# Fitting a nanobody to ribosomal protein S8

A phenylalanine sits at the heart of this site on 30S ribosomal protein S8, on a strand whose backbone is open to hydrogen bonding. Beside it, a helix presents an isoleucine among charged residues.

Target sequence: MRHDILADVLSSLRNADHVGKKETITPASKLAKEILIILQKNEYIGNFELVENRKGNMFKIELFGKINKCGVIKPRFSVKADGYERFERRFLPSSGVGMLIVSTSKGILPFTEAKKLNIGGKLLAFIY

Starting nanobody: QVQLVETGGGLVQTGGSLRLSCKASGRTELILLMGWFRQAPGKERDFVAKIITFAPRPTYADSVKGRFTISRDNASNMVYLLMNNLKPEDTAVYYCAAMRSVSYRSNSPEAWSYWGQGTQVTVSS

This is the structural model for those sequences.
């Protein structure tokens, strides 16, 4: 069943990157676009491109072998601006390693940017 | 297939302003990045500005930061380059460009798939 596009995207990235593939193809979505920009900016992935196939629009995503682990966070925990450290310890291997991705009133952001803006949100995903 | 048409070029005095427009038509739903390049006589095409089509995230060449503004109208598939405080060294043919990817290497013209025919901008002393 494919009811969570973000989970599918992150699983594809993790699985393909772990076996050393240079690229992977995932379903395209509005949420996936926003996540992929963040991942690229933080050097977890390379370039990504829209491609078409019979099943609709897909992303072709360049991989660098830089993903140790990633996944969706379920449930999407609400977090206050001063509450990120608890979830950092829970989902990330150590302080300053990896990132949490957060849906905020200012858009989808890494948690370090949300902290700088002094805003909370709902946790979407982790990657390291 | 994507077609790009630039308008708005012309002659302007140093310190003046112009606004370039680029209309995209065809399979525009496939475009993730749009931008502007320029080519002075005898030079290669140089990056000017780019914008992600689904987020307001512009990037500028250092030589135009603070003077040029790129923007996009999603409804009309238009991309604009507002050029203020123009200098003689801004004289060039300006090209609109588009691509299906988001790439770190998009400051290089070789990364771009679709190009307009160009519009001349001349800045007189």
């Amino acid at each position: 069943m494919r009811h969570d596009i973000l989970a599918d995207v992150l699983s594809s990235l993790r699985n393909a990157d772990h076996v050393g593939k240079k690229e992977t193809i995932t379903p395209a979505s509005k949420l996936a676009k926003e996540i992929l920009i963040i991942l690229q900016k933080n050097e977890y992935i390379g370039n990504f491109e829209l491609v078409e196939n019979r099943k609709g629009n897909m992303f072709k995503i360049e991989l660098f072998g830089k993903i140790n682990k990633c996944g969706v966070i379920k449930p999407r925990f609400s977090v206050k601006a001063d509450g990120y450290e608890r979830f950092e310890r829970r989902f990330l291997p150590s302080s300053g390693v990896g990132m949490l991705i957060v849906s905020t009133s200012k858009g989808i952001l890494p948690f370090t940017e949300a902290k700088k803006l002094n805003i909370g949100g709902k946790l979407l995903a982790f990657i390291y | 297939q994507v077609q790009l048409v630039e308008t708005g070029g012309g002659l302007v005095q140093t310190g003046g302003s112009l606004r370039l427009s680029c209309k995209a038509s065809g399979r525009t739903e496939l475009i993730l990045l749009m931008g502007w390049f320029r080519q002075a006589p005898g030079k290669e095409r140089d990056f000017v500005a780019k914008i992600i089509t689904f987020a307001p995230r512009p990037t500028y060449a250092d030589s135009v930061k603070g003077r040029f503004t790129i923007s996009r109208d999603n409804a009309s598939n238009m991309v604009y380059l507002l050029m203020n405080n123009l200098k003689p060294e801004d004289t060039a043919v300006y090209y609109c460009a588009a691509m299906r990817s988001v790439s770190y290497r998009s400051n290089s013209p070789e990364a771009w798939s679709y190009w307009g025919q160009g519009t001349q901008v001349t800045v007189s002393s």

The structures here are computed, so read every effect on binding as a prediction rather than a measurement. Numbering is sequential along each chain, with no antibody scheme.

At the start, the binder's CDR3 follows the target strand through N47, F48, E49 and L50. CDR2 covers the target helix around I37, and CDR1 reaches target F48, L50 and E52. Each trial makes substitutions in the working design, the best binder so far, and is judged against it.

## CDR2 on the helix, CDR3 on the strand

Q: What does F54I+Y104N do to the starting design?

A: The modelled interface deteriorates, so neither substitution is kept. Binder F54 lies against target K33 and I37, and binder Y104 against target Q40. The variant has no reliable pose, but trading both rings for smaller side chains plausibly costs packing surface.

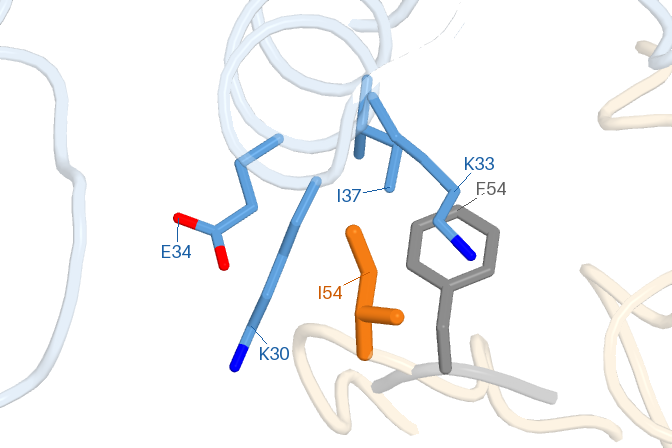
F54I near target K30, K33, E34 and I37, with the old side chain gray, the new one orange and target residues blue. Dashes in these pictures mark polar contacts in a single prediction; a bond that most other predictions lack is treated as absent in the text.

Q: How does I52A+S101A fare?

A: Again the modelled interface deteriorates, and the starting design stays. Binder I52 meets target I37, while binder S101 rests on target E49. Alanine may be too short to reach I37, although the variant's placement is too uncertain to show this.

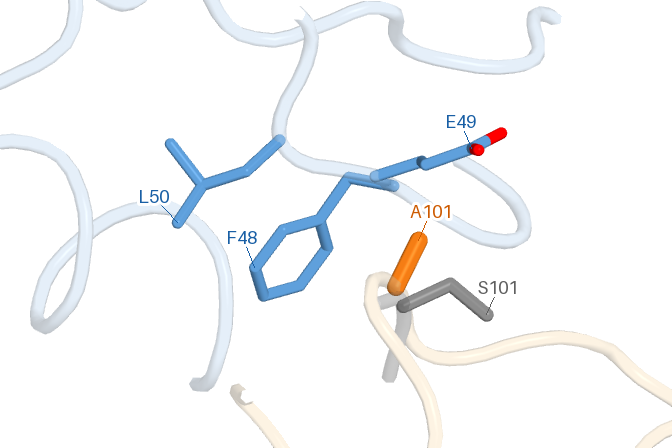
S101A, laid onto the earlier design's pose, with target F48, E49 and L50.

Q: What follows from S101G+Y104L?

A: The modelled interface improves, and this becomes the working design. Binder G101 only grazes the strand where serine rested on target E49. Binder L104 retains tyrosine's packing on target Q40 and its backbone hydrogen bond to target N47, and adds contact with target G46. Leucine may fit this corner better, though glycine's flexibility could also contribute.

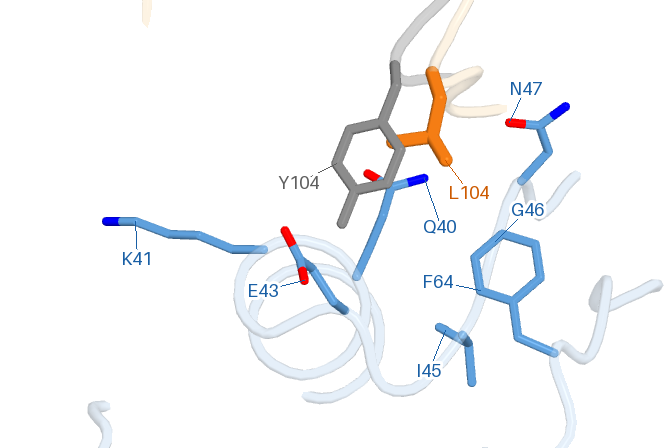
Y104L with target Q40, K41, E43, I45, G46, N47 and F64.

## The middle of CDR3 and its surroundings

Q: What happens with R27F+G101L+V102Q+S103L?

A: The modelled interface deteriorates sharply, and the set is dropped. In the working design, binder R27 forms a salt bridge with target E52, and binder V102 nestles against target I37 and F48, flanked by the lightly engaged G101 and S103. No dependable pose emerges for the variant. Losing the charge and putting polar glutamine on a hydrophobic patch are both possible causes.

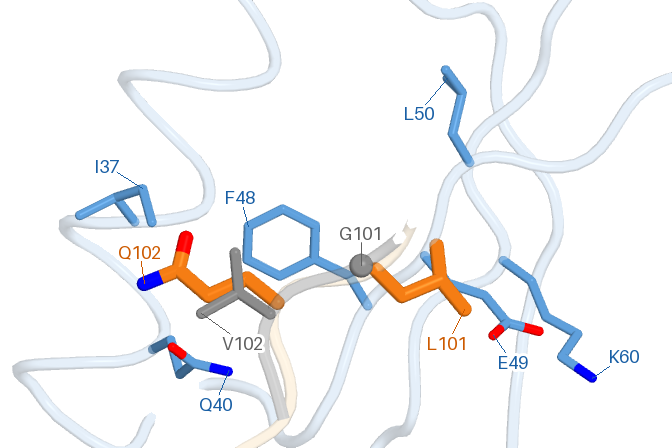
V102Q+G101L, overlaid on the earlier pose, with target I37, Q40, F48, E49, L50 and K60.

Q: And with V102I+S103I+L104Y?

A: Here too the modelled interface deteriorates greatly, so the working design stands. The backbone of binder V102 hydrogen-bonds to target Q40 and F48, which may leave little room for a larger side chain. The trial also enlarges binder S103 beside target N47 and removes the leucine that reaches target G46. With no trustworthy pose, these explanations remain open.

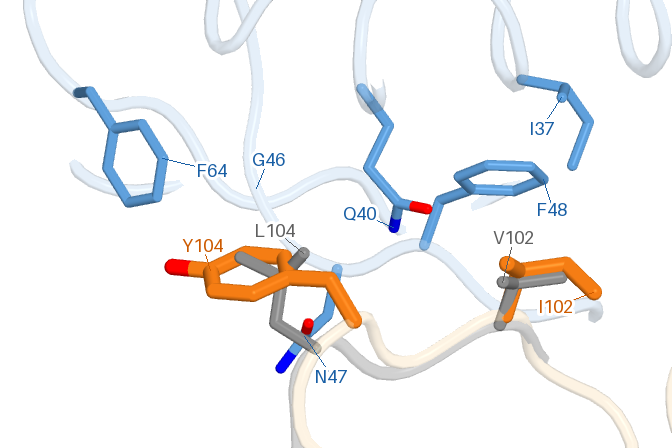
V102I+L104Y with target I37, Q40, G46, N47, F48 and F64.

Q: Where does F54L+G101M lead?

A: To a modelled interface that deteriorates severely, and neither substitution is retained. Binder F54 spans target K33, E34 and I37, while binder G101 skims target F48, E49 and L50. The variant cannot be placed with confidence. Leucine may cover the helix less fully, and methionine may crowd the strand.

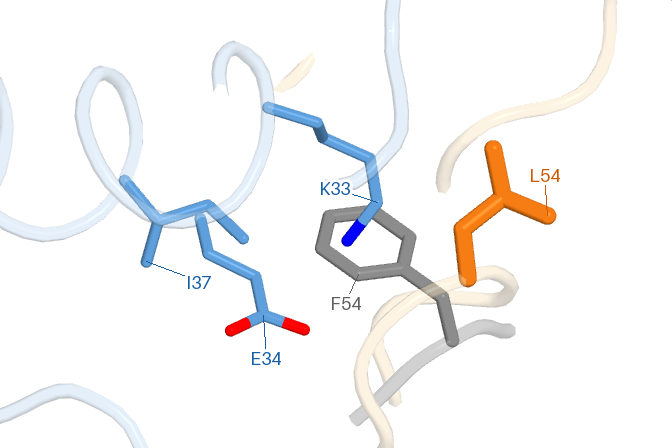
F54L with target K33, E34 and I37.

## CDR1 and the neighbouring loops

Q: What is the effect of R27Y+E29D+F54I+R100P?

A: The modelled interface deteriorates steeply, and nothing carries forward. The binder gives up the charge that pairs with target E52 and the ring that covers the helix. Binder E29 only brushes target L50, whereas binder R100 bonds to it backbone to backbone. With four substitutions and no settled pose, none can be blamed individually.

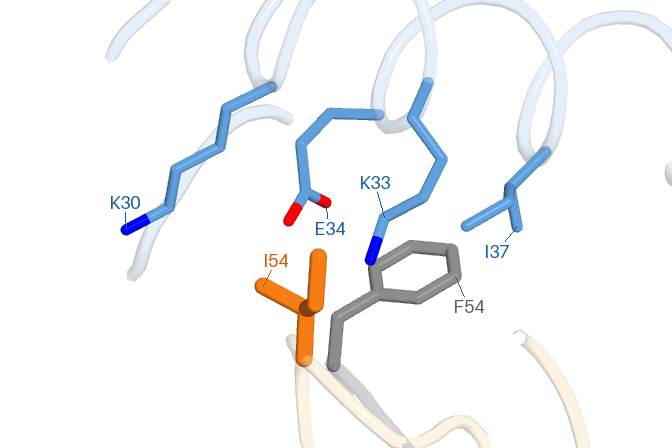
F54I with target K30, K33, E34 and I37.

Q: How does the design respond to R27Y+L32R+R100Y+R105Y?

A: Its modelled interface deteriorates by a wide margin, and the variant is set aside. Its pose is unresolved, but tyrosine cannot replace the salt bridge to target E52. Binder L32 lies near target K33, F48 and F59, where arginine would probably meet like charge and nonpolar rings. Binder R100 holds target L50 through its backbone and binder R105 has no steady contact, so their roles are unclear.

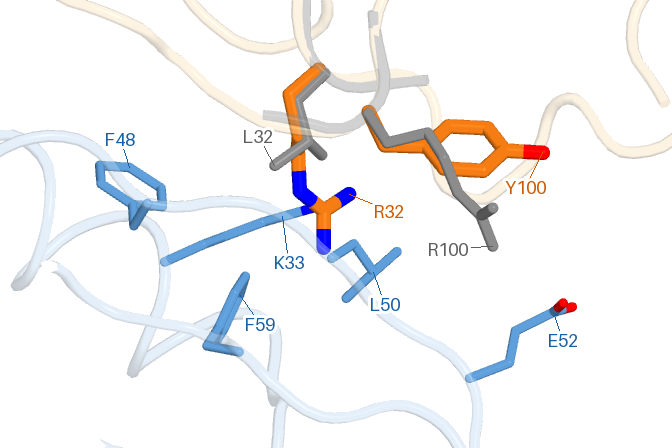
L32R+R100Y, laid onto the earlier pose, with target K33, F48, L50, E52 and F59.

Q: What comes of L30M+F54V+L104D?

A: The modelled interface deteriorates, leaving the working design in place. Binder M30 leans on target L50 instead of E52, and binder V54 touches the same helix residues as phenylalanine. Binder D104 adds a hydrogen bond to target N47 but loses the packing on target Q40 and G46. Elsewhere, binder L32 gains contact with target K33, and binder V102 loses target I37. The lost packing may outweigh the gains.

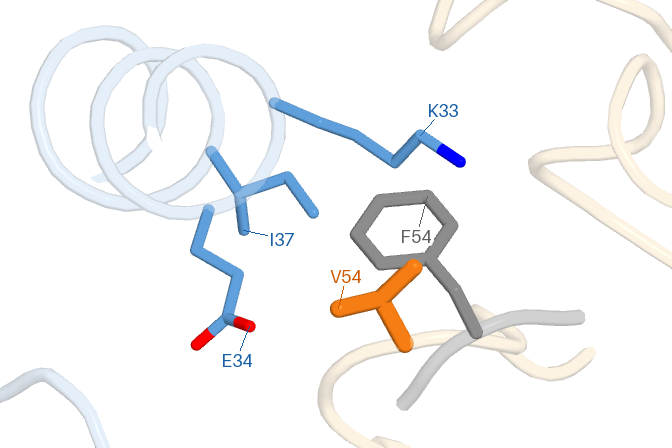
F54V with target K33, E34 and I37.

Q: How does L32D+G101S+V102F turn out?

A: The modelled interface deteriorates heavily, and the set is discarded. No clear pose shows why. Aspartate at binder position 32 would bring charge near target F48 and F59, and phenylalanine may overfill the space binder V102 occupies against target I37 and F48. Serine at 101 simply restores the starting residue beside the strand.

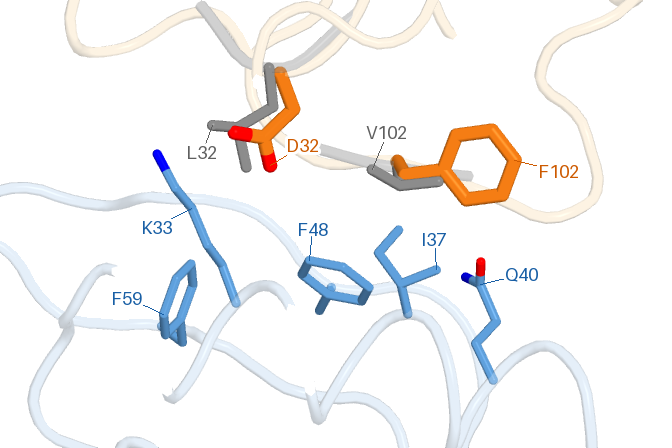
V102F+L32D, overlaid on the earlier pose, with target K33, I37, Q40, F48 and F59.

Q: What about L32D+F54Q+R105L?

A: Once more the modelled interface deteriorates sharply, with nothing kept. Binder L32, near target F48, and binder F54, on target I37, both turn polar, while binder R105 has no lasting contact to lose. The new contacts are uncertain, but poorer cover of hydrophobic surface is a reasonable inference.

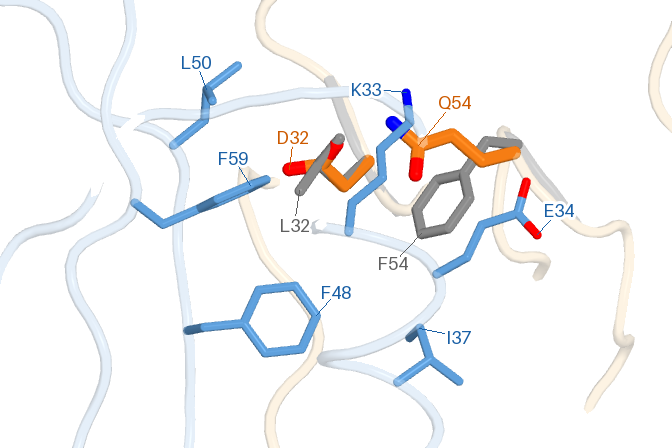
L32D+F54Q, laid onto the earlier pose, with target K33, E34, I37, F48, L50 and F59.

## Along CDR2 and CDR3

Q: What does I52L+A55L+M99I+R100S bring?

A: The modelled interface improves, and all four join the working design. Binder L52 still meets target I37, and binder L55 reaches target E34, where alanine made no steady contact. Binder S100 preserves the backbone bond to target L50, and position 99 stays off the target. The added helix coverage may explain the gain, though it is not tested alone.

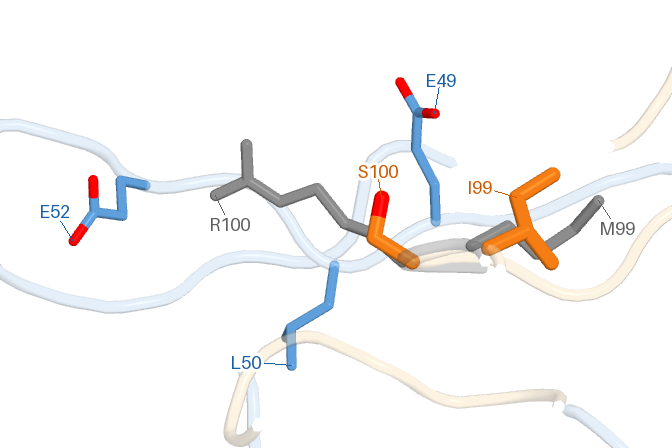
R100S+M99I with target E49, L50 and E52.

Q: What results from S103N+S108N+A111V?

A: With these the modelled interface improves again, and they carry forward. Binder N103 settles against target N47, which serine only grazed, so a slightly longer polar side chain may suit this spot. Binder positions 108 and 111 lack steady contacts before and after, leaving any contribution from them unexplained.

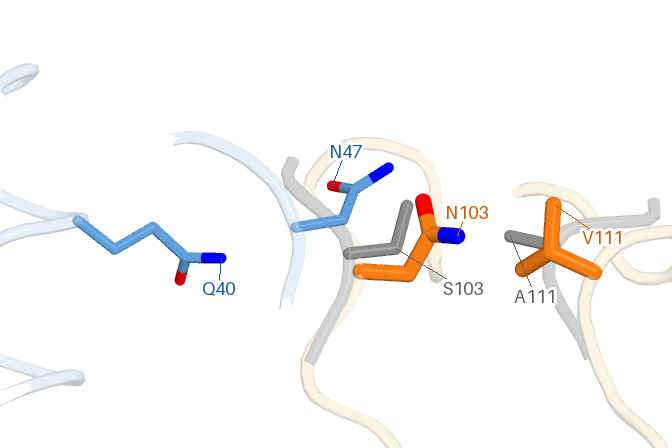
S103N+A111V with target Q40 and N47.

Q: How does L52T+F54Y+L104I compare?

A: The modelled interface deteriorates greatly, so the working design holds. Binder L52 and F54 share target I37, and both replacements bring a hydroxyl toward that nonpolar side chain. Isoleucine branches closer to the backbone than binder L104, which might disturb its fit on target Q40 and G46. There is no reliable pose to confirm either idea.

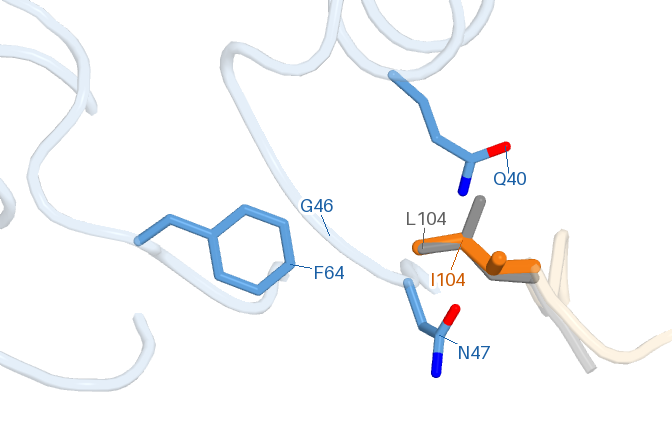
L104I with target Q40, G46, N47 and F64.

## The charged rim and the strand edge

Q: What happens under R57E+S100P+G101S?

A: The modelled interface improves, giving a new working design. Binder R57, initially paired with target E34, by now sits near the like charge of target K41. Glutamate forms a salt bridge with that lysine, a plausible source of the gain. Binder S101 regains packing on target E49, and binder P100 keeps the backbone bond to target L50, presumably through its carbonyl since proline has no amide hydrogen. P100 and S101 both appear in earlier rejected sets, a reminder that a combined outcome is no verdict on each member.

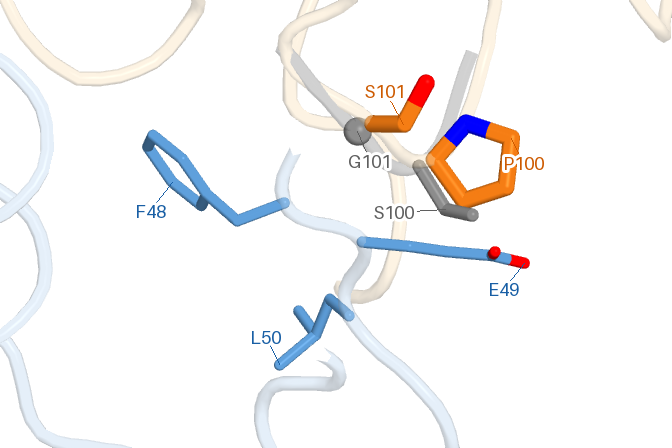
S100P+G101S with target F48, E49 and L50.

Q: Where does R27Y+L32V+S101A take the design?

A: The modelled interface deteriorates severely, and the variant is dropped. Binder R27 pairs with target E52, binder L32 presses on target F48 and L50, and binder S101 touches target E49. Removing the charge and shortening the other side chains may loosen this whole stretch, though the new pose is undetermined.

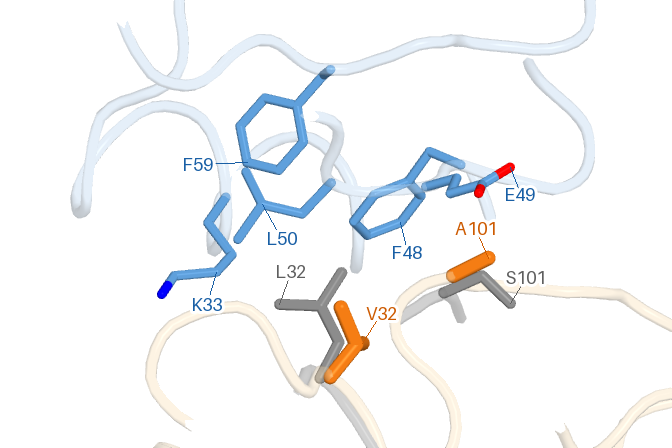
L32V+S101A, overlaid on the earlier pose, with target K33, F48, E49, L50 and F59.

Q: What does L30R+F54L+L55P do?

A: The modelled interface deteriorates, and the working design remains. Binder R30 keeps leucine's contact with target L50, hydrogen-bonds to that residue's backbone and to target N57, and forms a salt bridge with target E52. However, binder L54 exchanges the ring's helix packing for a backbone bond to target K33, and binder P55 scarcely reaches target E34. Binder L32 and T53 gain contacts with target K33, but L32 leaves target F48 and L50, and binder V102 leaves target I37. The new polar bonds apparently do not repay the lost packing.

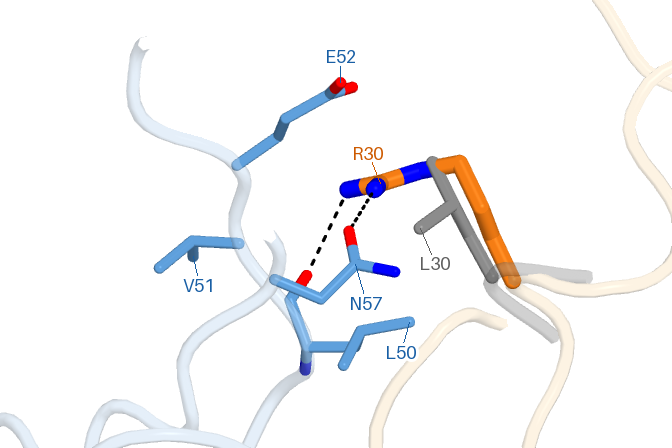
L30R with target L50, V51, E52 and N57.

## The whole interface

The best design is the one produced by R57E+S100P+G101S. Relative to the start it carries I52L+A55L+R57E+M99I+R100P+S103N+Y104L+S108N+A111V, with position 101 back at serine. Its modelled interface improves greatly on the starting one and is predicted with confidence.

Final nanobody: QVQLVETGGGLVQTGGSLRLSCKASGRTELILLMGWFRQAPGKERDFVAKILTFLPEPTYADSVKGRFTISRDNASNMVYLLMNNLKPEDTAVYYCAAIPSVNLRSNNPEVWSYWGQGTQVTVSS

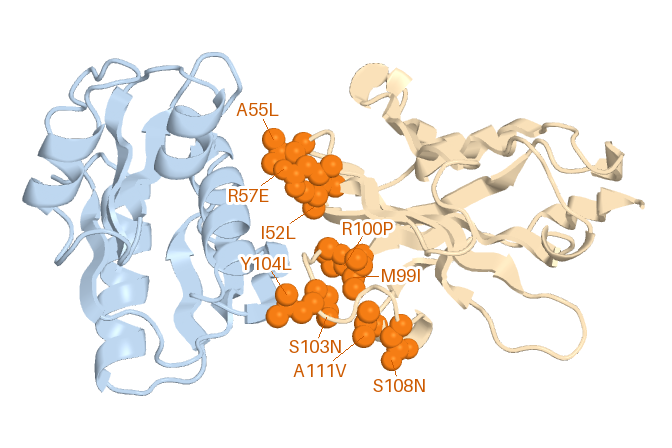
The final complex, with the target pale blue, the binder pale orange and side chains that differ from the start as orange spheres.

The predictions favor a binder that covers target I37 and F48 with hydrophobic side chains while pairing with the strand's backbone. Binder V102 does both, supported by L32 on the strand and by L52 and F54 on the helix. Leucines at binder positions 30, 55 and 104 extend the packing to target L50, E34 and the Q40 and G46 corner.

Along the strand, they favor serine or glycine at binder position 101 and a modest polar residue such as asparagine at 103. Position 100 works through its backbone, which bonds to target L50 with arginine, serine or proline. At the rim they favor complementary charges, with binder R27 facing target E52 and binder E57 facing target K41.

The predictions disfavor sets that replace binder R27, L32, F54 or V102, put bulk at 101, or trade central packing for peripheral hydrogen bonds. Every trial combines substitutions, so these cautions describe recurring patterns rather than isolated effects.